# Designing a nanobody against N-alpha-acetyltransferase 11

N-alpha-acetyltransferase 11 is an enzyme that acetylates protein N-termini. The site considered here spans a helical surface and neighboring strands and loops.

Target sequence: MNIRNARPDDLMNMQHCNLLCLPENYQMKYYFYHGLSWPQLSYIAEDEDGKIVGYVLAKMEEDPDDVPHGHITSLAVKRSHRRLGLAQKLMDQASRAMIENFGAKYVSLHVRKSNRAALHLYSNTLNFQVSEVEPKYYADGEDAYAMKRDLSQMTDELRRQLVLKKNRYVVLGSEETQGGTLPDAGEACLPKNPTSKDSGSSDSTDVQDSSEDLDSIS

Starting nanobody: EVQLVESGGGLVQPGGSLRLSCAASGRTLGNYLMGWYRQAPGKGRELVAGILVKTGSPGYADSVKGRFTISRDNAKNTLYLQMNSLRPEDTAVYYCAFFLARDYRRRILFETYWGQGTLVTVSS

A model of the two together, with the target as the first chain:
């Protein structure tokens, strides 16, 4: 299994994966818009033959009255490749990219109220919290939970990993002392990143925004 | 309001080239995804190529990759599609489209503007 940043060439194959995994499907313009607007934020999982078996499609939200934050528009893993922790890995890669490229403080997503596997993964393993219920959010009339995850723990872990990498390069350079570098951001909360815990008890951890298109005519 | 006018379609032999133009008028400020779609007889419209106005980043459908090039002239507010190595299956009405992205209830909505289309016929 390989997880890598999605390129424009991957966008049609991401749509194909969405068609196989989720009941609501986006038109290609949504994939182009995400992939061209935030090229850093979408990831694919591919098998040994280079075939896409999962993806995450993500963006940054534009709200000047809020801190910088990202949003997961769609995340899916093919049934044949579930229970390998790919959903968590895809989520974590997108979240890291949001921190590193845009300074994101939290990430949000929507989950179908009936999707117990996704609710379990995101609530109990990935530290998302329900922020509100969106009634009749999906085209079939199902409600969504809007969920948010604070990214301060991941930010602290990334700073710690960067310090370790810098120390490895400095040792090869022979001159530098190790002990004095600390992360700049507040490190008051130090729970580690949660243990990778794939939802082995359910069929799907797929999540997505509604694809119901509310066309506006100009 | 945006108005779009395509030109450059015509009859061409297989292996030939055409360049489509799409002149935009009206207000085009904003984060537009601009694109070329095509519709063959009896089929739905399909996205062929897209370009993000803010960065100039292009994307292509697999069926045209390596043969078509999307570009934009910011000064003339004109979108282009250079079509090379044309094949009979490229025969279609080609449409220019502009999509202005907006957030609504934490999803992306597009205000969509279409041109009237220009016919491309690839045949001997």
């Amino acid at each position: 299994m390989n997880i890598r940043n999605a390129r424009p060439d991957d966008l049609m194959n991401m749509q194909h994966c969405n068609l196989l995994c989720l009941p609501e499907n986006y038109q290609m313009k949504y994939y182009f818009y995400h992939g061209l607007s935030w090229p850093q934020l979408s990831y694919i999982a591919e098998d040994e033959d280079g075939k896409i078996v999962g993806y995450v499609l993500a963006k940054m939200e534009e709200d000047p009255d809020d801190v910088p934050h990202g949003h997961i528009t769609s995340l899916a893993v093919k049934r044949s490749h579930r229970r390998l922790g790919l959903a968590q890995k895809l989520m974590d890669q997108a979240s890291r990219a949001m921190i590193e490229n845009f300074g994101a403080k939290y990430v949000s997503l929507h989950v179908r109220k009936s999707n117990r596997a996704a609710l379990h993964l995101y609530s109990n393993t990935l530290n998302f919290q329900v922020s509100e219920v969106e009634p009749k959010y999906y085209a079939d009339g199902e409600d969504a939970y809007a969920m948010k995850r604070d990214l301060s723990q991941m930010t602290d872990e990334l700073r710690r990993q960067l310090v370790l990498k810098k120390n490895r390069y400095v040792v090869l350079g022979s001159e530098e002392t190790q002990g004095g570098t600390l992360p700049d951001a507040g490190e008051a909360c130090l729970p580690k990143n949660p243990t990778s815990k794939d939802s082995g008890s359910s069929d799907s951890t797929d999540v997505q925004d509604s694809s119901e298109d509310l066309d506006s005519i100009s | 309001e945006v108005q779009l006018v395509e030109s450059g379609g015509g009859l061409v032999q297989p292996g030939g080239s055409l360049r489509l133009s799409c002149a935009a008028s009206g207000r085009t400020l904003g984060n537009y995804l601009m694109g070329w779609y095509r519709q063959a007889p009896g089929k739905g419209r399909e996205l062929v190529a897209g370009i993000l106005v803010k960065t100039g980043s292009p994307g292509y459908a697999d069926s045209v990759k390596g043969r078509f090039t999307i570009s934009r002239d910011n000064a003339k507010n004109t979108l282009y599609l250079q079509m090379n190595s044309l094949r009979p299956e490229d025969t279609a009405v080609y449409y220019c489209a502009f999509f202005l992205a907006r957030d609504y209830r934490r999803r992306i909505l597009f205000e969509t503007y279409w041109g009237q289309g220009t016919l491309v016929t690839v045949s001997s």

Numbering runs sequentially along each chain, without an antibody scheme, and all mutations are in the nanobody. Every structure and binding effect here, however believable, is computed rather than measured.

## Trial 1: L to I at position 52, S to G at position 57

Problem: How do these CDR2 mutations compare with the start?

Solution: The variant ranks worse. I52 keeps leucine's contacts with target Y33 and L36 but loses S37, and G57 only grazes L36. The nanobody shifts, breaking its K65 salt bridge to target D9.

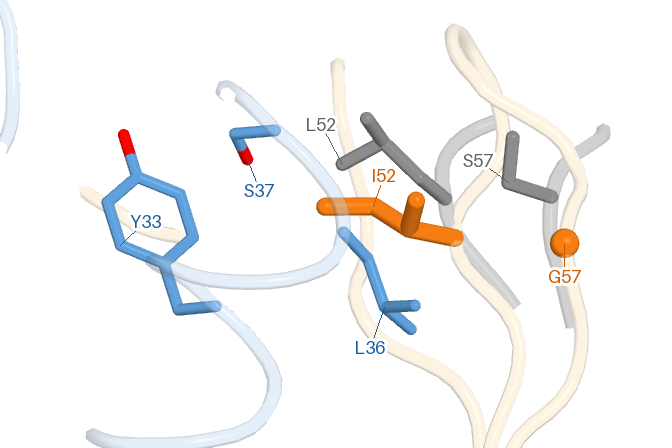
Mutations at 52 and 57 near target Y33, L36 and S37, with old side chains gray, new ones orange and target residues blue. Each close-up shows one of several predicted models, with close polar atoms joined by dashes; a bond that most other predictions lack is treated as absent in the text.

## Trial 2: G to S at position 50, R to I at position 106, F to W at position 110

Problem: What follows from changing CDR2 and CDR3 together?

Solution: The design ranks far worse, with no reliable placement. F110 normally rests against target K29, Y30 and Y33, where tryptophan might be too bulky, but any of these mutations could be responsible.

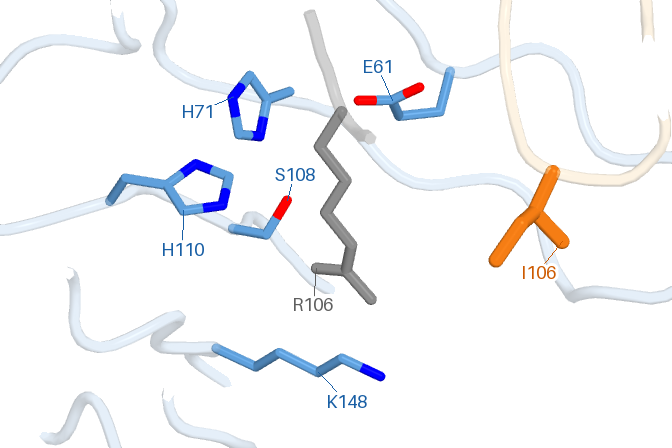
R to I at 106, overlaid on the earlier pose, near target E61, H71 and H110.

## Trial 3: L to T at position 52, P to E at position 58

Problem: What does a more polar CDR2 do?

Solution: It is predicted to strengthen binding and becomes the current lead. T52 retains only target L36, while E58, like proline, hardly touches the target. However, nanobody K54 now meets target S37 and W38, and T55 hydrogen-bonds to the L36 backbone. The smaller threonine may let the loop settle closer.

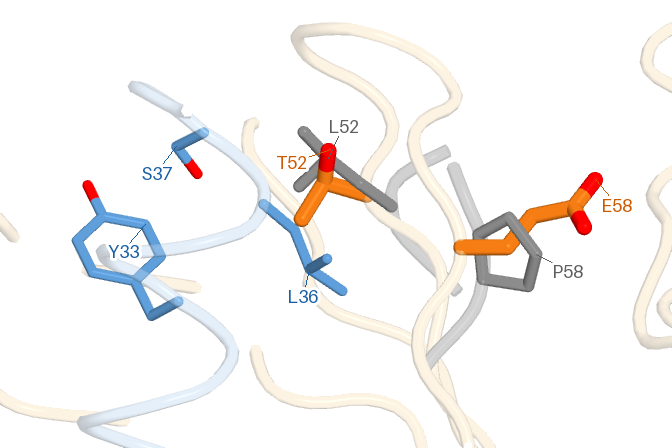
Mutations at 52 and 58 near target Y33, L36 and S37.

## Trial 4: L to I at position 33, T to L at position 112

Problem: How do these CDR1 and CDR3 mutations fare?

Solution: They rank far worse, leaving the binding mode unresolved. In the current lead, L33 nestles against target K29, F32 and Y33, while T112 is peripheral. Isoleucine's earlier branching may fit poorly, though its effect is not isolated.

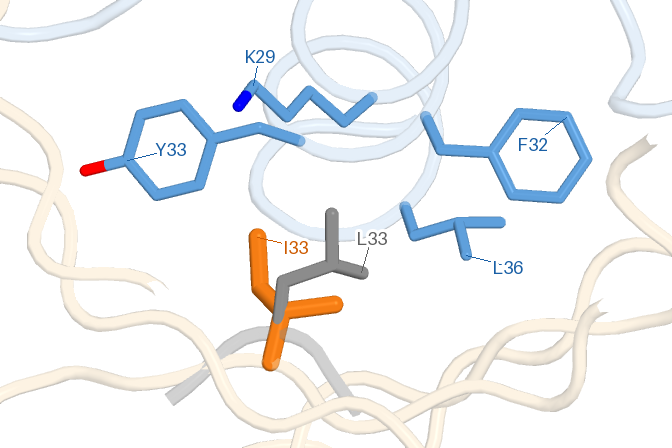
L to I at 33, overlaid on the earlier pose, near target K29, F32 and Y33.

## Trial 5: R to F at position 106, F to N at position 110

Problem: What if CDR3 carries its phenylalanine elsewhere?

Solution: The ranking is essentially unchanged, and the current lead stays. F106 gives up arginine's salt bridge to target E61. N110 trades aromatic packing for a hydrogen bond to target Y30. In the shifted pose, nanobody F99 reaches target Y30 and Y33, perhaps compensating.

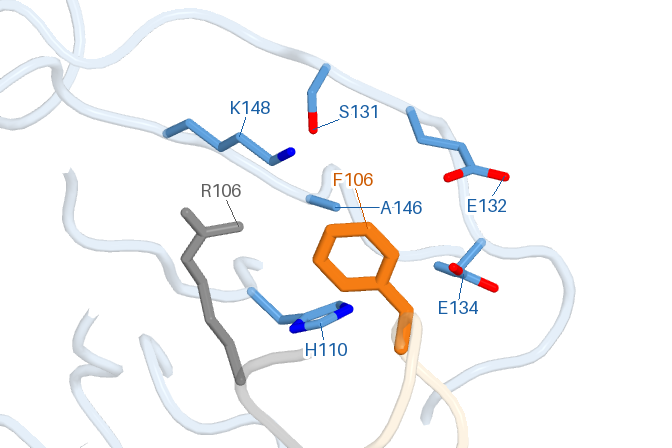
R to F at 106, with the old binder overlaid on the new pose, near target H110, E134 and K148.

## Trial 6: G to Q at position 50, T to I at position 52

Problem: How does CDR2 take larger side chains?

Solution: This variant ranks far worse and has no dependable pose. G50 ordinarily skims target F32 and L36, and T52 touches L36, so the added bulk may crowd that helix.

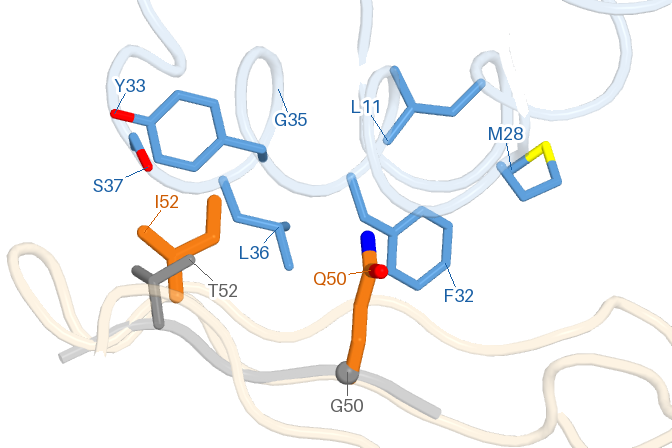
Mutations at 50 and 52, overlaid on the earlier pose, near target F32 and L36.

## Trial 7: G to R at position 59, A to V at position 101

Problem: What happens when these small CDR2 and CDR3 residues grow?

Solution: Far weaker binding is expected, and no convincing complex emerges. G59 lies near target P8, F32 and L36, and A101 against Y33. Either spot may lack room.

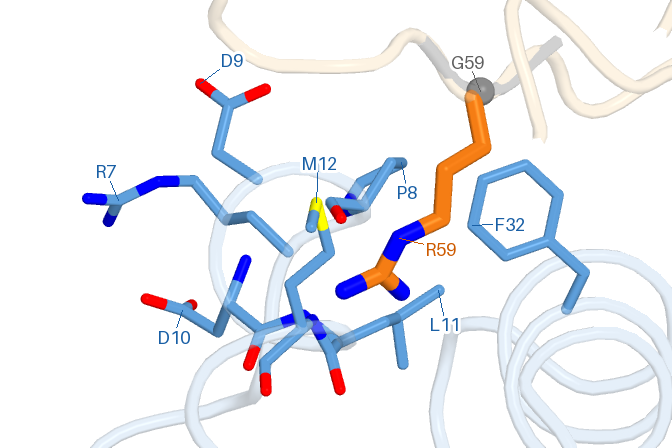
G to R at 59, overlaid on the earlier pose, near target P8, M12 and F32.

## Trial 8: N to R at position 31, E to K at position 111

Problem: What does added positive charge in CDR1 and CDR3 do?

Solution: The design ranks far worse, with its placement uncertain. The mutations remove N31, which hydrogen-bonds to target Y33, and E111, which has no stable target contact. Losing that bond or altering the charge could each matter.

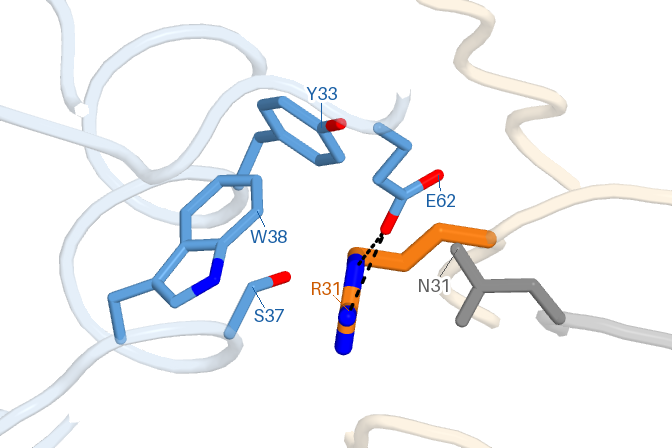
N to R at 31 near target Y33, W38 and E62.

## Trial 9: F to Y at position 99, R to K at position 106

Problem: How do conservative CDR3 mutations compare?

Solution: They are predicted to weaken binding. Y99 touches target K29 as phenylalanine does. K106 stays against target H71 and H110 but lacks arginine's E61 salt bridge and S108 hydrogen bond, which may outweigh gains elsewhere.

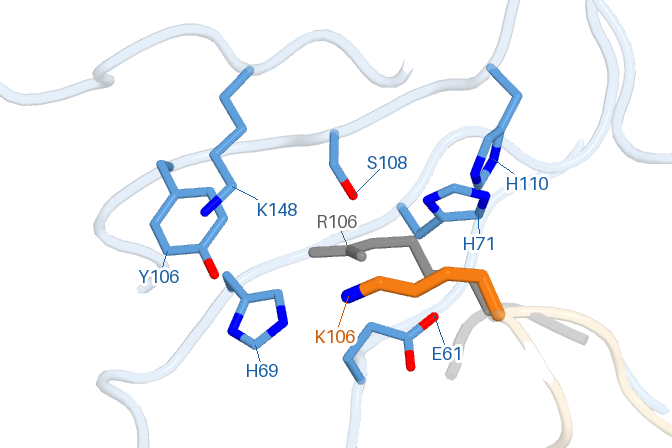
R to K at 106 near target E61, H71 and S108.

## Trial 10: R to G at position 106, L to T at position 109

Problem: What comes of smaller residues in CDR3?

Solution: The variant ranks better and becomes the current lead. G106 replaces arginine's side-chain contacts with backbone hydrogen bonds to target E61 and S210, and removes a positive charge near K148. T109 meets target D213, whereas leucine only brushes L214. Either mutation may help.

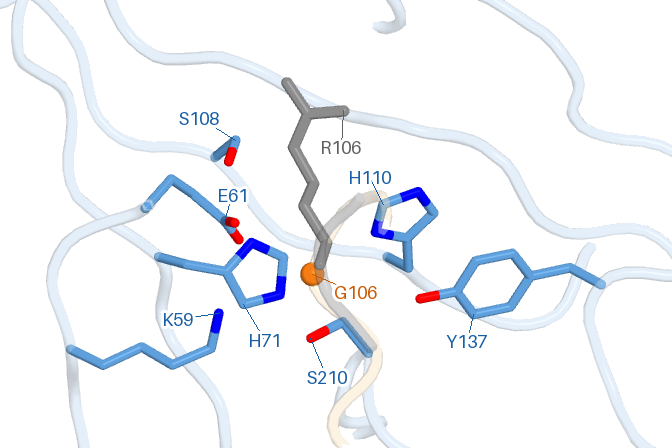
R to G at 106 near target E61, H71 and S210.

## Trial 11: T to L at position 52, A to I at position 101

Problem: What does more hydrophobic bulk in CDR2 and CDR3 do?

Solution: This design is expected to be a weaker binder. L52 adds target S37, and I101 touches Y33 as alanine does. But the pose shifts, and nanobody K54 and T55 lose their hold on target L36, S37 and W38.

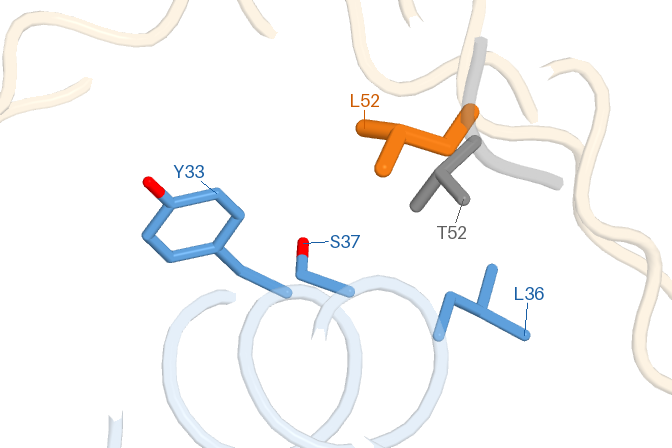
T to L at 52 near target Y33, L36 and S37.

## Trial 12: T to L at position 52, G to Q at position 106

Problem: How does that leucine fare with another CDR3 partner?

Solution: It ranks worse, although Q106 adds hydrogen bonds to target S108 and H110. L52 reaches target Y33 and S37, yet the same K54 and T55 contacts vanish. The repetition suggests that leucine displaces its loop neighbors.

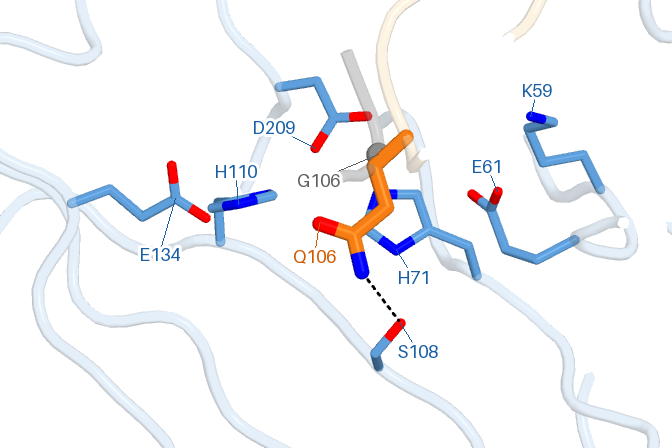
G to Q at 106 near target E61, S108 and H110.

## Trial 13: G to P at position 59, D to E at position 103

Problem: What do a stiffer CDR2 and a longer CDR3 acid do?

Solution: Together they rank far worse. P59 presses against target P8, F32 and L36. E103 keeps aspartate's salt bridge to target K59 but lies near both acidic E61 and E62. The nanobody shifts, separating its S57 from target L36 and its A61 from M12.

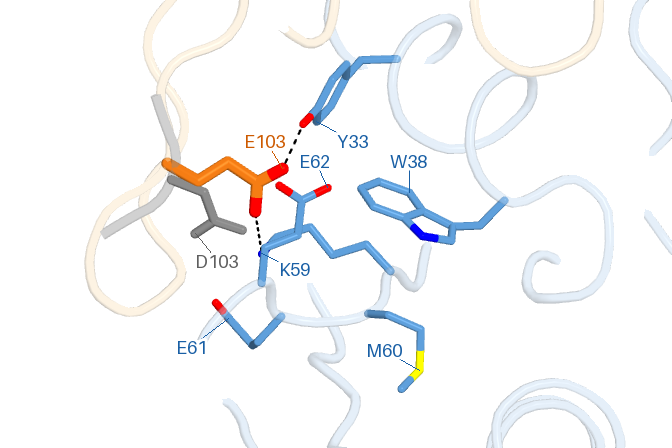
D to E at 103 near target K59, E61 and E62.

## Trial 14: S to L at position 57, E to M at position 58, G to D at position 106

Problem: How does a more hydrophobic CDR2 combine with a more acidic CDR3?

Solution: The combination is expected to be a stronger binder and becomes the current lead. L57 extends from target L36 to P39, while M58 remains marginal. D106 keeps the backbone bond to target E61, touches H71 and hydrogen-bonds to H69 and S108, perhaps offsetting repulsion from E61. Nanobody N31 also bonds to target E62. The credit cannot be divided.

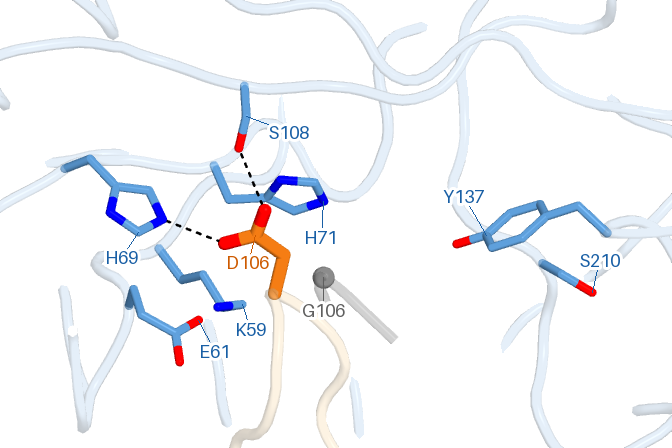
G to D at 106 near target E61, H69 and S108.

## Trial 15: M to T at position 58, F to D at position 99

Problem: What do these polar replacements in CDR2 and CDR3 change?

Solution: Predicted binding is about level, so the current lead stays. Position 58 still scarcely touches the target. D99 adds a salt bridge to target K29, perhaps just repaying the cost of stripping water from the charges.

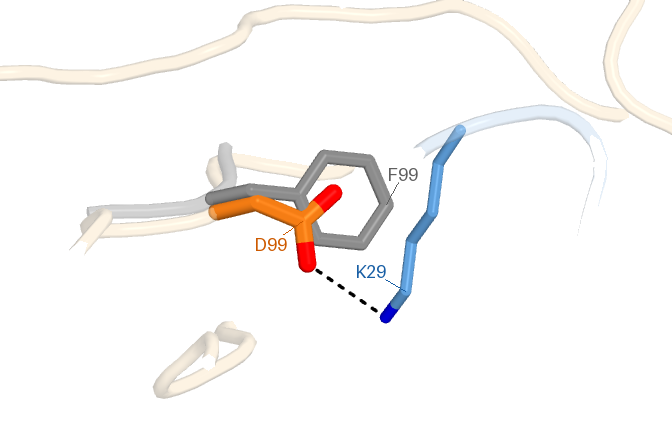
F to D at 99 beside target K29.

## Trial 16: G to S at position 59, Y to R at position 104

Problem: What do a hydroxyl in CDR2 and a positive charge in CDR3 bring?

Solution: The design ranks far worse. S59 hydrogen-bonds to the target P8 backbone, while R104 loses tyrosine's faint contact with target E61. The pose moves, and nanobody N31 loses target Y33 and E62.

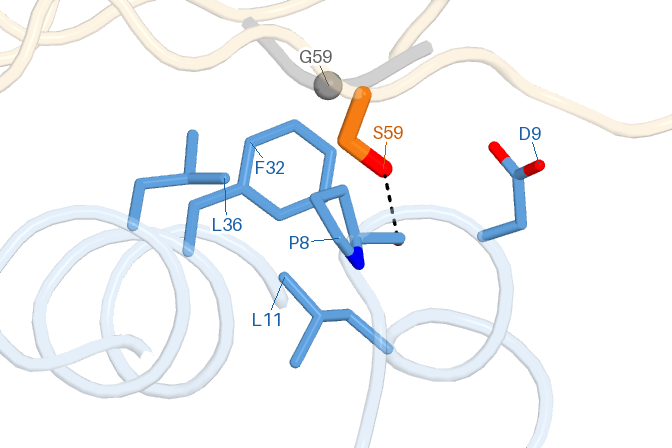
G to S at 59 near target P8, F32 and L36.

## Trial 17: L to Y at position 57, G to I at position 59

Problem: How does a bulkier CDR2 compare?

Solution: It is predicted to weaken binding greatly. Y57 exchanges target P39 for P8, and I59 leans on P8 and F32. Again the pose moves and nanobody N31 loses its partners. Every replacement of G59 ranks far worse, suggesting that a side chain there pries the interface out of position, although each comes with another mutation.

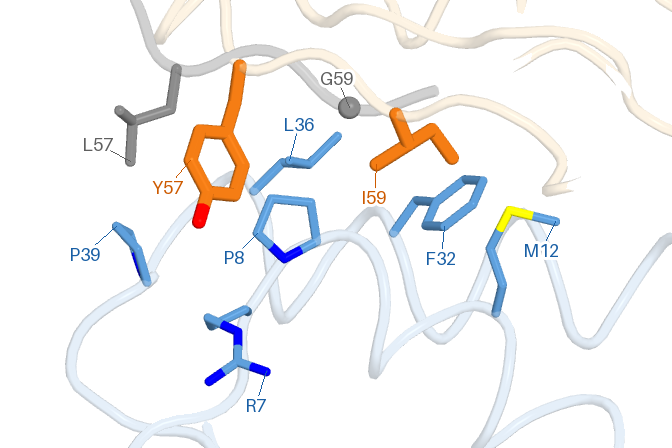
Mutations at 57 and 59 near target P8, F32, L36 and P39.

## What the target wants

The best design comes from trial 14 and ranks far better than the start, with a confidently modelled interface. It carries T52, L57, M58, D106 and T109.

Final nanobody: EVQLVESGGGLVQPGGSLRLSCAASGRTLGNYLMGWYRQAPGKGRELVAGITVKTGLMGYADSVKGRFTISRDNAKNTLYLQMNSLRPEDTAVYYCAFFLARDYRDRITFETYWGQGTLVTVSS

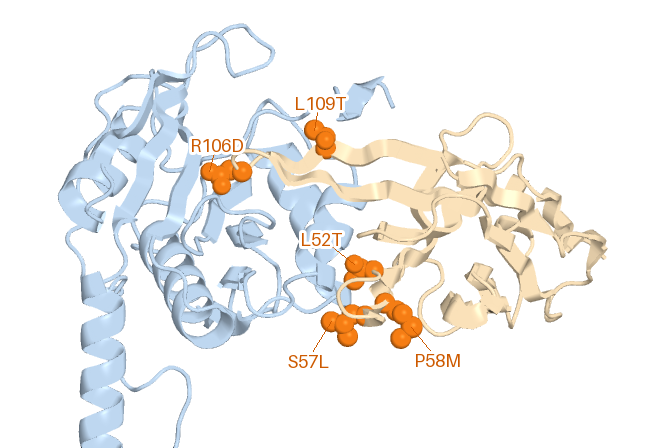
The final complex, with the target pale blue, the nanobody pale orange and mutated side chains as orange spheres.

The predictions favor hydrophobic cover over the target helix from M28 to L36, supplied by nanobody L33, L47, A101, I108 and F110. Around it, they favor polar partners: nanobody N31 for target Y33 and E62, D103 for target K59, and K65 for target D9.

In CDR2, they favor a small threonine at 52, which appears to let K54 and T55 reach the target, and leucine at 57 against target L36 and P39. At 106, glycine or aspartate, bonding through the backbone to target E61, appears in the better-ranked designs. Position 58 seems permissive, as may be 99.

The predictions argue against replacing G50 or G59, enlarging T52 or A101, and disturbing N31 or L33, though these lessons all come from combined mutations. New contacts seem to help only when the surrounding interface stays seated.